Editing an antibody Fv against Brucella abortus urease subunit gamma 2

The target was urease subunit gamma 2 from Brucella abortus: MHLTPREFDKLVIHMLSDVALKRKNKGLKLNHPEAVAVLSAYVLDGAREGKTVEEVMDGARSVLKADDVMDGVPDLLPLIQVEAVFSDGSRLVSLHNPIT

The starting Fv, numbered sequentially along each chain, was: VH: QVQLVQSGAEVKKPGSSVKVSCKASGGIFSLFLLHWVRQAPGQGLEWMGIIFFVGELAYYNQRFKGRVTITADESTSTAYMELSSLRSEDTAVYYCARSNLDDGEAFAVDVWGQGTLVTVSS VL: DIVMTQTPLSLSVTPGQPASISCRSSQSFPGETSFRSIHWYLQKPGQSPQLLIYEISNRASGVPDRFSGSGSGTDFTLKISRVEAEDVGVYYCMQEGLSSLTFGQGTKLEIK

Folding the sequences together gives this model.
Amino acid sequence: MHLTPREFDKLVIHMLSDVALKRKNKGLKLNHPEAVAVLSAYVLDGAREGKTVEEVMDGARSVLKADDVMDGVPDLLPLIQVEAVFSDGSRLVSLHNPIT
Amino acid sequence: QVQLVQSGAEVKKPGSSVKVSCKASGGIFSLFLLHWVRQAPGQGLEWMGIIFFVGELAYYNQRFKGRVTITADESTSTAYMELSSLRSEDTAVYYCARSNLDDGEAFAVDVWGQGTLVTVSS
Amino acid sequence: DIVMTQTPLSLSVTPGQPASISCRSSQSFPGETSFRSIHWYLQKPGQSPQLLIYEISNRASGVPDRFSGSGSGTDFTLKISRVEAEDVGVYYCMQEGLSSLTFGQGTKLEIK
Repeated sequence: MHLTPREFDKLVIHMLSDVALKRKNKGLKLNHPEAVAVLSAYVLDGAREGKTVEEVMDGARSVLKADDVMDGVPDLLPLIQVEAVFSDGSRLVSLHNPIT
Repeated sequence: QVQLVQSGAEVKKPGSSVKVSCKASGGIFSLFLLHWVRQAPGQGLEWMGIIFFVGELAYYNQRFKGRVTITADESTSTAYMELSSLRSEDTAVYYCARSNLDDGEAFAVDVWGQGTLVTVSS
Repeated sequence: DIVMTQTPLSLSVTPGQPASISCRSSQSFPGETSFRSIHWYLQKPGQSPQLLIYEISNRASGVPDRFSGSGSGTDFTLKISRVEAEDVGVYYCMQEGLSSLTFGQGTKLEIK
């Protein structure tokens, strides 16, 4: 199977997000890459579902709380940027301090 | 502490293939991104490809398309890189290197194998 | 593909003096996703590369605070505030974005 770089990145992100969410549901705290993957997958899925950029940015604040992640992870994530395809075109979504 | 242990040095003839192994030890390895990087004598580092152990998903540097195959065996925590149609220019030290998404500080590659010298000579 | 260009390619430094290594990328960072960033590695003579700085400015575990990284956009810098004899080797900047790694040419640091 031949993948583009973007296709490979998205597959890794969605696979990591699925594993991370199973771990979170068992009460495990997420590390930095897991938190990035969960938030990024949320943005990618929201765009595919037809949500607006604003809806995705607002909803992302409810995806992970500080108690869901390992100590220090929120400080490593003052900004997450994800490029996703929305109904009005490709947009760069910037999530500022998404874990509170 | 995670270690990457590679197979020993090899001497090969032009036109043959080489298969280098990289065994991960000292931890749980379900969420590994494993890279292969080579370094010709006196030269810089050249990325060859990556494998994600979950699902054995591989992606290759276009320079090596058709000559490199990267595989993994999850049951033994071992990755393999096979380079075919060897040329004298393929003489290099071959490294495996990992990003551990379970307990890494970031997506950065943080653990390197010791390297495997492959010499291609007629 | 992303090109990483290092300057200088060779650097000779008196012990105790500062050193600075530049890395320029063909694409801006942060760019498409938070996974794509710039890291710095040191390869000491006869050794495998080791991580020094990840994500532009974060020191890896065990790296002395005389090493610092900075930069934005397309321009990135590794600084050594006071070079020591153990700092000898080849320094590489590298861009990483899950799907690929791209190294600069390397900068050989030597002691005068």

All structures and binding changes here came from computational predictions, with nothing measured.

Light-chain L98Y, in CDR-L3, was predicted to bind worse than the starting design. The leucine had rested against target D9, V12 and I13, and with tyrosine the complex could not be placed reliably. A large ring probably fitted poorly so close to this helix.

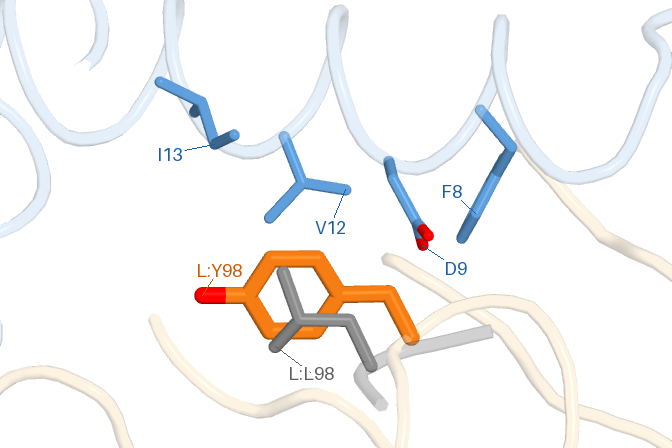
Light-chain L98Y is shown with the old side chain gray, the new one orange, and target F8, D9, V12 and I13 blue. Each close-up shows one of several predicted models, with close polar atoms joined by dashes; the text goes by what most predictions agree on, which may be fewer bonds.

Heavy-chain F107M, in CDR-H3, had an unfavorable effect on predicted binding. Phenylalanine had covered target P33 and V36, while methionine gave no dependable pose. Its flexible chain may have been a poor substitute for a rigid, flat ring.

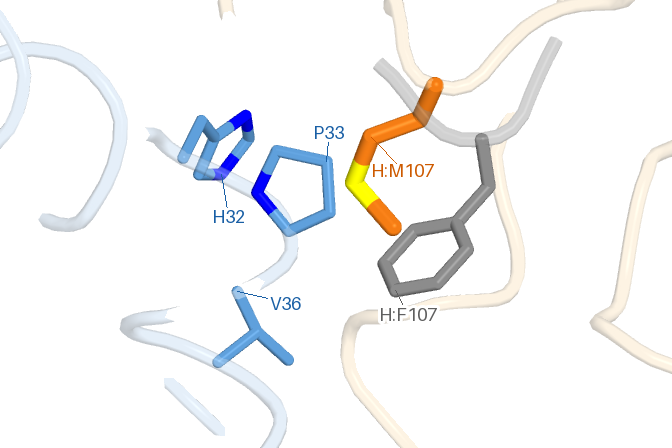
Heavy-chain F107M is shown with target H32, P33 and V36.

After light-chain E55Y, in CDR-L2, modelled binding improved. Glutamate had only grazed target H32, whereas tyrosine packed against it, and light-chain S99 gained a hydrogen bond to the target P5 backbone. Either the packing or the removal of a charge could have helped. The edit was carried forward.

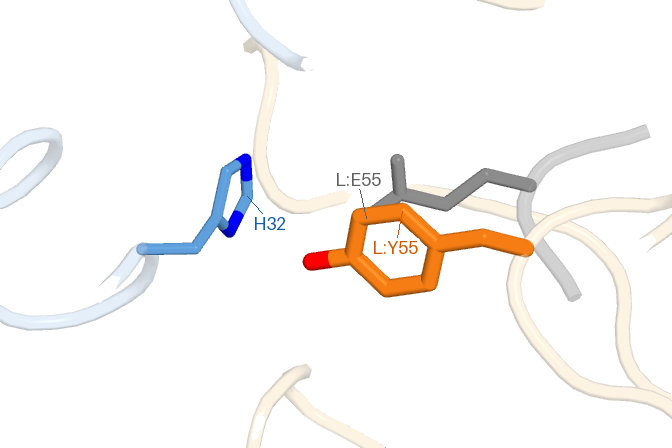
Light-chain E55Y is shown beside target H32.

For heavy-chain F107W, the computed result was a loss relative to the best design so far. Tryptophan kept the contacts phenylalanine now made with target L16 and P33 and added a backbone hydrogen bond to H32, but lost V36. Heavy-chain I50, L57 and Y59 also lost contacts, suggesting that the larger ring disturbed the fit further away.

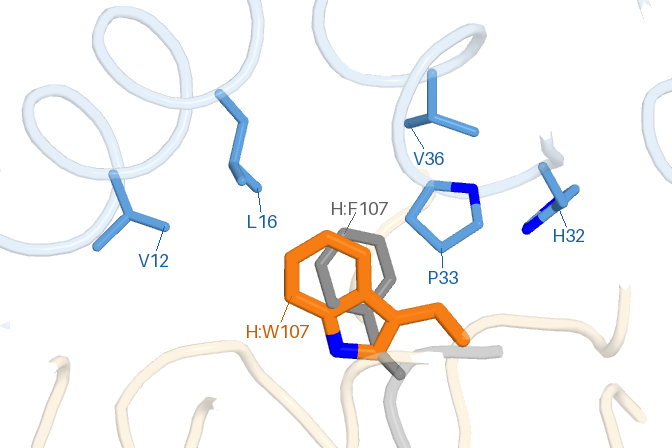
Heavy-chain F107W is shown among target L16, H32, P33 and V36.

Heavy-chain L33Y, in CDR-H1, came out worse in the prediction. Leucine had touched target F8, but tyrosine found no steady partner, and the neighboring contacts rearranged. The smaller aliphatic side chain apparently suited this hydrophobic patch better.

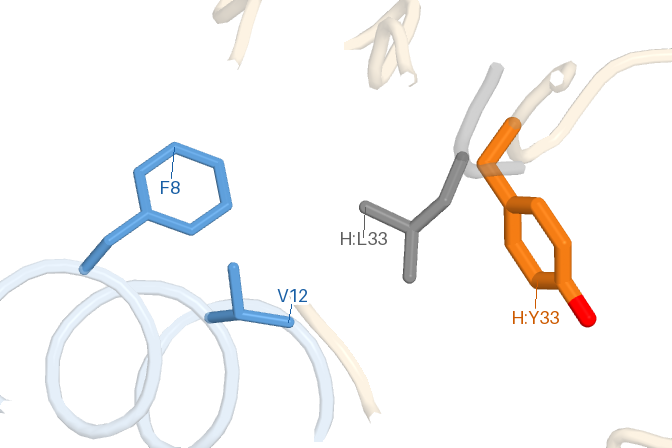
Heavy-chain L33Y is shown near target F8 and V12.

The predicted effect of heavy-chain D102Y, in CDR-H3, was strongly unfavorable. Aspartate had formed a salt bridge with target R23 and a backbone hydrogen bond to N31, and tyrosine left no reliable pose. The charge pair was probably worth more than any relief from repulsion by nearby target E34, although the added bulk may also have hurt.

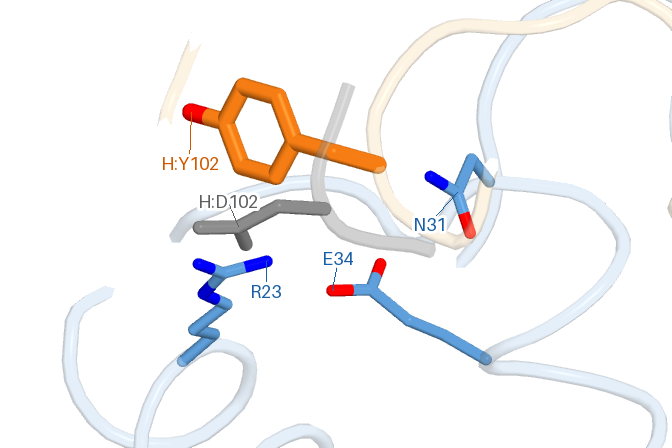
Heavy-chain D102Y is shown with target R23, N31 and E34.

After light-chain S99F, in CDR-L3, expected binding fell sharply. Serine had tucked against target P5 and F8, hydrogen bonding to D9 and the P5 backbone. With phenylalanine the pose became uncertain, plausibly because it lacked the hydroxyl and needed much more room.

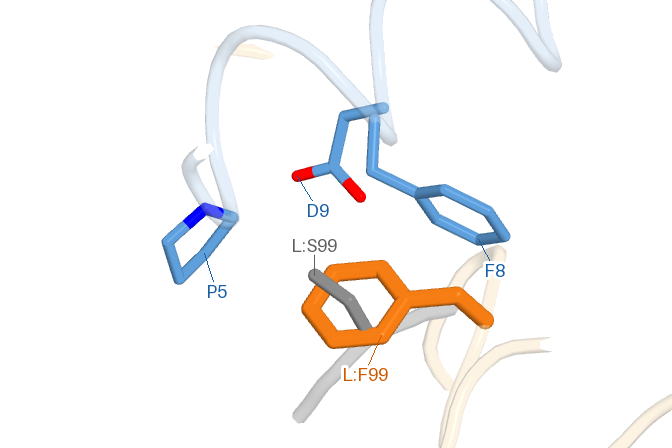
Light-chain S99F is shown with target P5, F8 and D9.

Heavy-chain G104T, in CDR-H3, was predicted to be roughly level with the best design so far. Glycine had skimmed target N31 and P33, and threonine made fuller contact with P33. Hydrogen bonds lost at heavy-chain D102 and light-chain S99 may have offset that, and the edit was not kept.

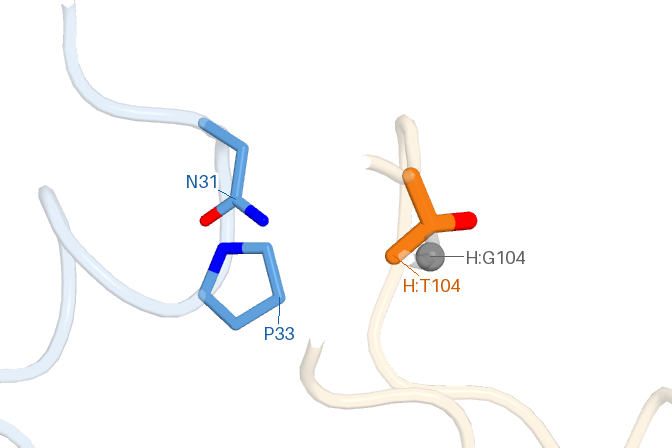
Heavy-chain G104T is shown beside target N31 and P33.

Light-chain E32S, in CDR-L1, was about equivalent in modelled binding. Glutamate had paired with target R6 while sitting near the like charge of E83. Serine instead made hydrogen bonds with target H32 and the L76 backbone. This looked like an even trade, and glutamate stayed.

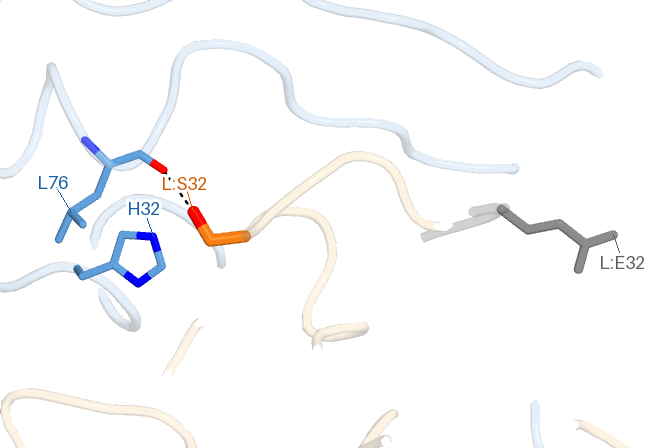
Light-chain E32S is shown with target H32 and L76, the old binder laid onto the new pose.

Light-chain E32I had essentially no effect on predicted binding. The pose shifted, and isoleucine replaced the salt bridge with packing along target R6, D9, K10 and I13, plus a backbone hydrogen bond with E83. It was not kept either. With charged, polar and hydrophobic residues faring alike, that salt bridge seemed dispensable.

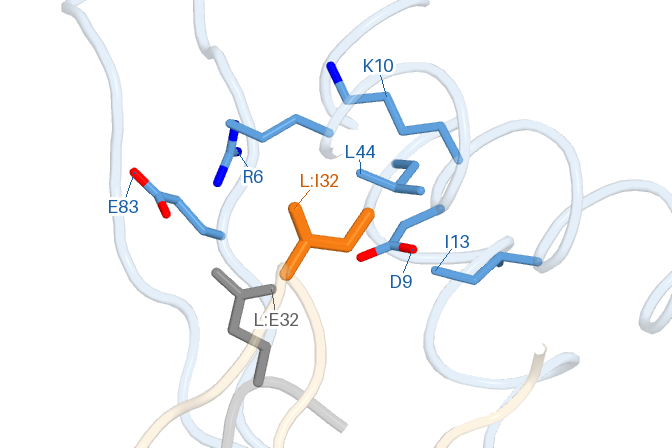
Light-chain E32I is shown with target R6, D9, K10, I13 and E83, the old binder laid onto the new pose.

After heavy-chain F52L, in CDR-H2, computed binding was reduced. Phenylalanine had spanned target V12 and M15, about one helical turn apart, while leucine reached only M15. The ring's broader surface probably covered the helix better.

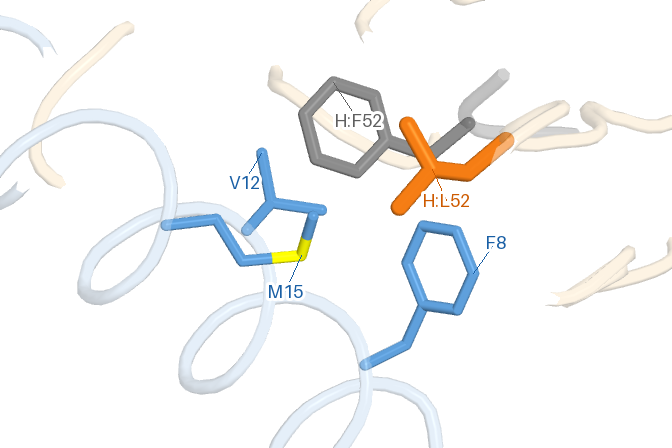
Heavy-chain F52L is shown with target F8, V12 and M15.

For heavy-chain L57V, also in CDR-H2, the prediction was a probable loss. Valine retained leucine's contacts with target F8 and L11 and added L3, so local packing did not explain it. Polar contacts lost between the light chain and target R6 and D9 may have contributed.

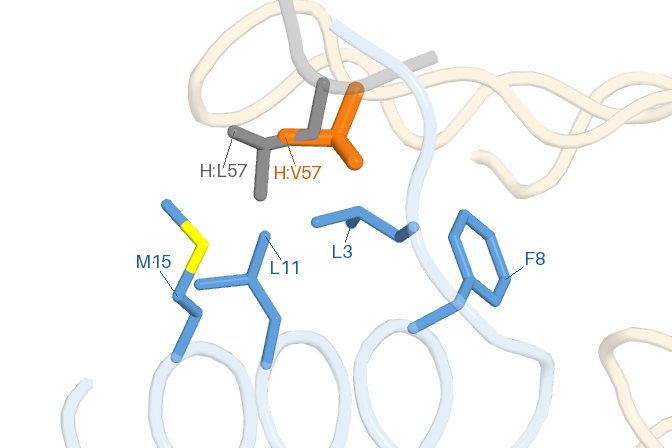
Heavy-chain L57V is shown among target L3, F8, L11 and M15.

Heavy-chain V54M, in the same loop, was predicted to bind better than the best design so far. Valine had touched only target M15, whereas methionine reached V19 too. A longer, flexible hydrophobic side chain seemed to suit this nonpolar helix face, and the edit was kept.

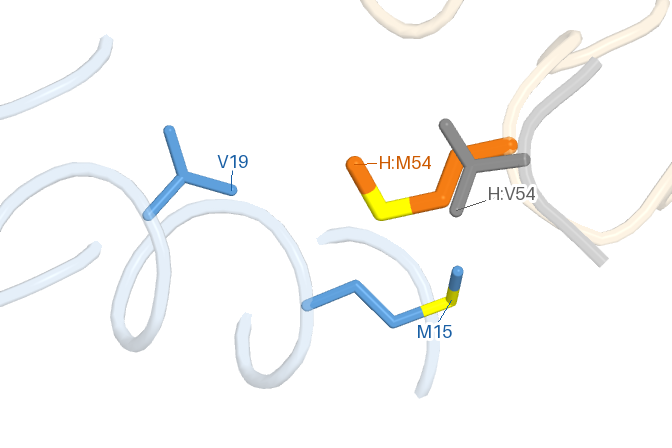
Heavy-chain V54M is shown beside target M15 and V19.

Light-chain S34G, in CDR-L1, had a favorable effect on modelled binding. Serine had contacted target I80 and hydrogen bonded to the Q81 backbone, while glycine only brushed the surface. Next door, however, light-chain T33 gained hydrogen bonds to target H32 and L76. Glycine's backbone freedom may have let the loop settle more comfortably, and it was carried forward.

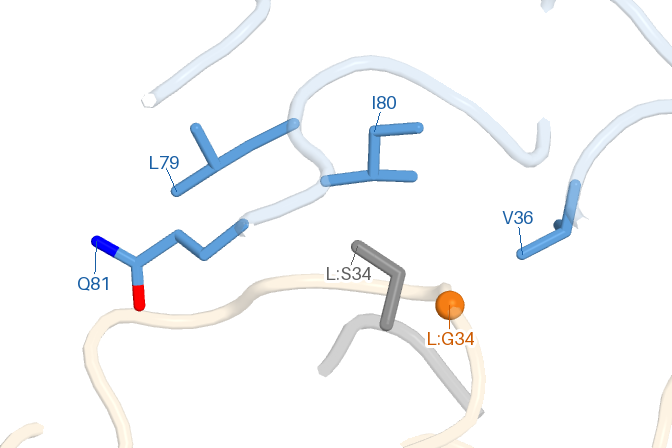
Light-chain S34G is shown with target V36, L79, I80 and Q81.

After light-chain Y55T, predicted binding improved. Tyrosine's contact with target H32 gave way to threonine's with L76, while heavy-chain A106 and F107 engaged the histidine. The aromatic ring was evidently not required, and a smaller neutral residue may have left room for CDR-H3. Threonine was kept.

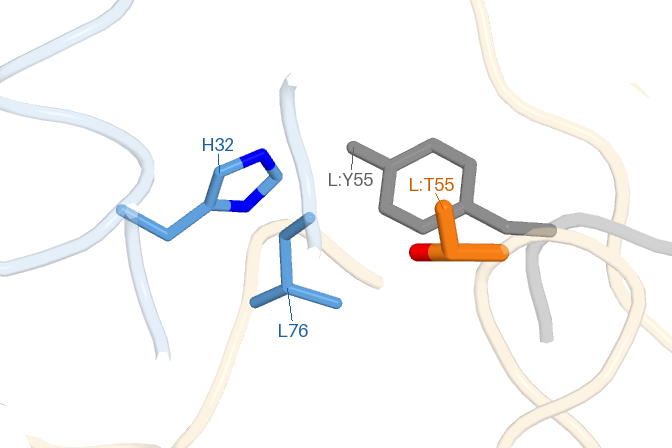
Light-chain Y55T is shown with target H32 and L76.

Heavy-chain F52L, tried again in this new background, gave a computed loss relative to the best design so far. This time leucine held both target V12 and M15, so a missing contact could not explain it. Both designs were consistent with a preference for the broader aromatic surface.

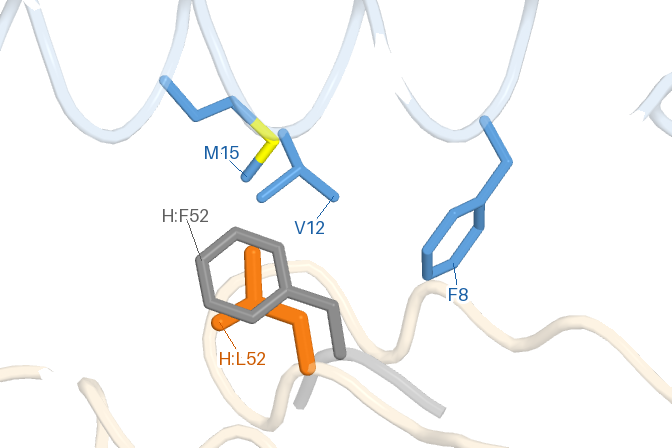
Heavy-chain F52L is shown near target F8, V12 and M15.

Light-chain G97L, in CDR-L3, was predicted to bind worse. Glycine had lightly touched target D9, leucine made no lasting contact, and light-chain P30 lost its packing against target L79 and Q81. The added side chain may have displaced neighboring loops.

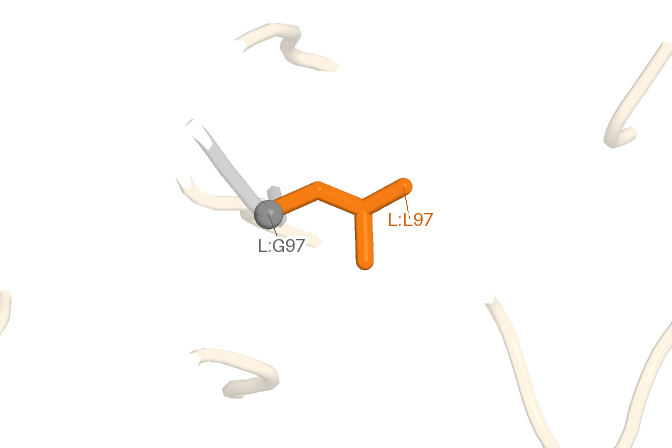
Light-chain G97L is shown with no target residue close enough to be drawn.

The reversion heavy-chain M54V was strongly unfavorable for predicted binding. In this background both residues contacted only target M15, although heavy-chain L101 lost target L16 among other shifts. The contacts did not explain the size of the drop, but its direction matched the earlier preference for methionine.

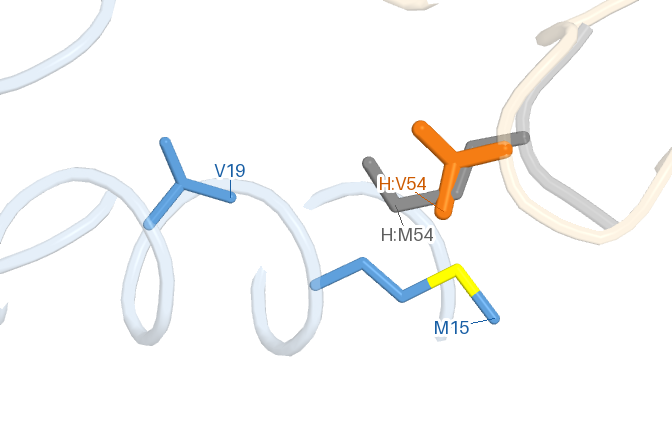
Heavy-chain M54V is shown with target M15 and V19.

After the reversion light-chain T55E, modelled binding was reduced. Threonine's packing against target L76 disappeared, and glutamate again hardly reached H32. Having now trailed both neutral residues, the carboxylate seemed poorly suited to a site that offered it no salt bridge.

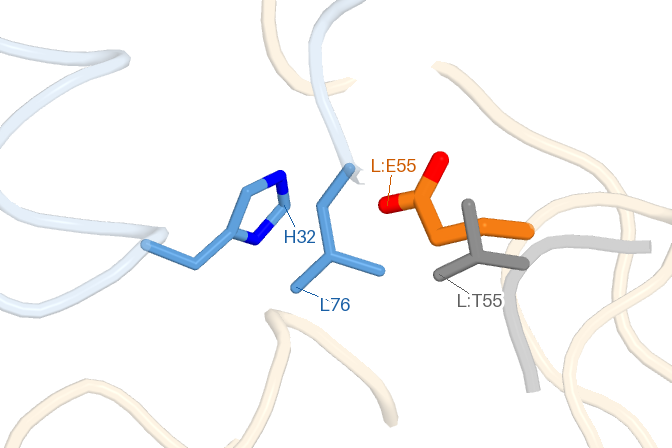
Light-chain T55E is shown near target H32 and L76.

The best design overall carried heavy-chain V54M + light-chain S34G + light-chain E55T. It had a confidently modelled interface and was predicted to bind far better than the start.

Its sequence was: VH: QVQLVQSGAEVKKPGSSVKVSCKASGGIFSLFLLHWVRQAPGQGLEWMGIIFFMGELAYYNQRFKGRVTITADESTSTAYMELSSLRSEDTAVYYCARSNLDDGEAFAVDVWGQGTLVTVSS VL: DIVMTQTPLSLSVTPGQPASISCRSSQSFPGETGFRSIHWYLQKPGQSPQLLIYTISNRASGVPDRFSGSGSGTDFTLKISRVEAEDVGVYYCMQEGLSSLTFGQGTKLEIK

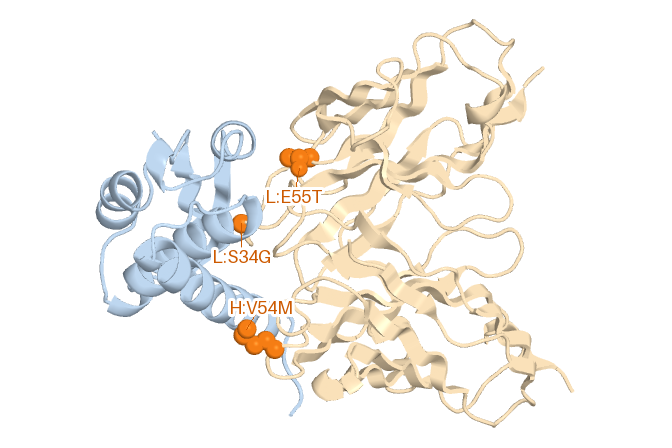
The whole final complex is shown with the target pale blue, the binder pale orange, and side chains that differ from the start as orange spheres.

The predictions favored a binder that covered the target helix from F8 to V19 with well-fitted hydrophobic side chains: phenylalanine at heavy-chain 52, methionine at heavy-chain 54, and leucine at heavy-chain 33, light-chain 98 and probably heavy-chain 57. Flanking that patch, they favored an acidic heavy-chain 102 facing target R23 and a small hydrogen-bonding light-chain 99 beside target P5 and D9. Around target H32, L76 and the Q81 strand, the preferred residues were phenylalanine at heavy-chain 107, a small neutral threonine at light-chain 55 and glycine at light-chain 34. Light-chain F35 also packed broadly but was never edited, while light-chain 32 and heavy-chain 104 tolerated the changes tried.

The predictions argued against adding bulk at heavy-chain 33, 102 or 107 and light-chain 97 to 99, shortening heavy-chain 54, removing the ring at heavy-chain 52 or 107, and placing glutamate at light-chain 55.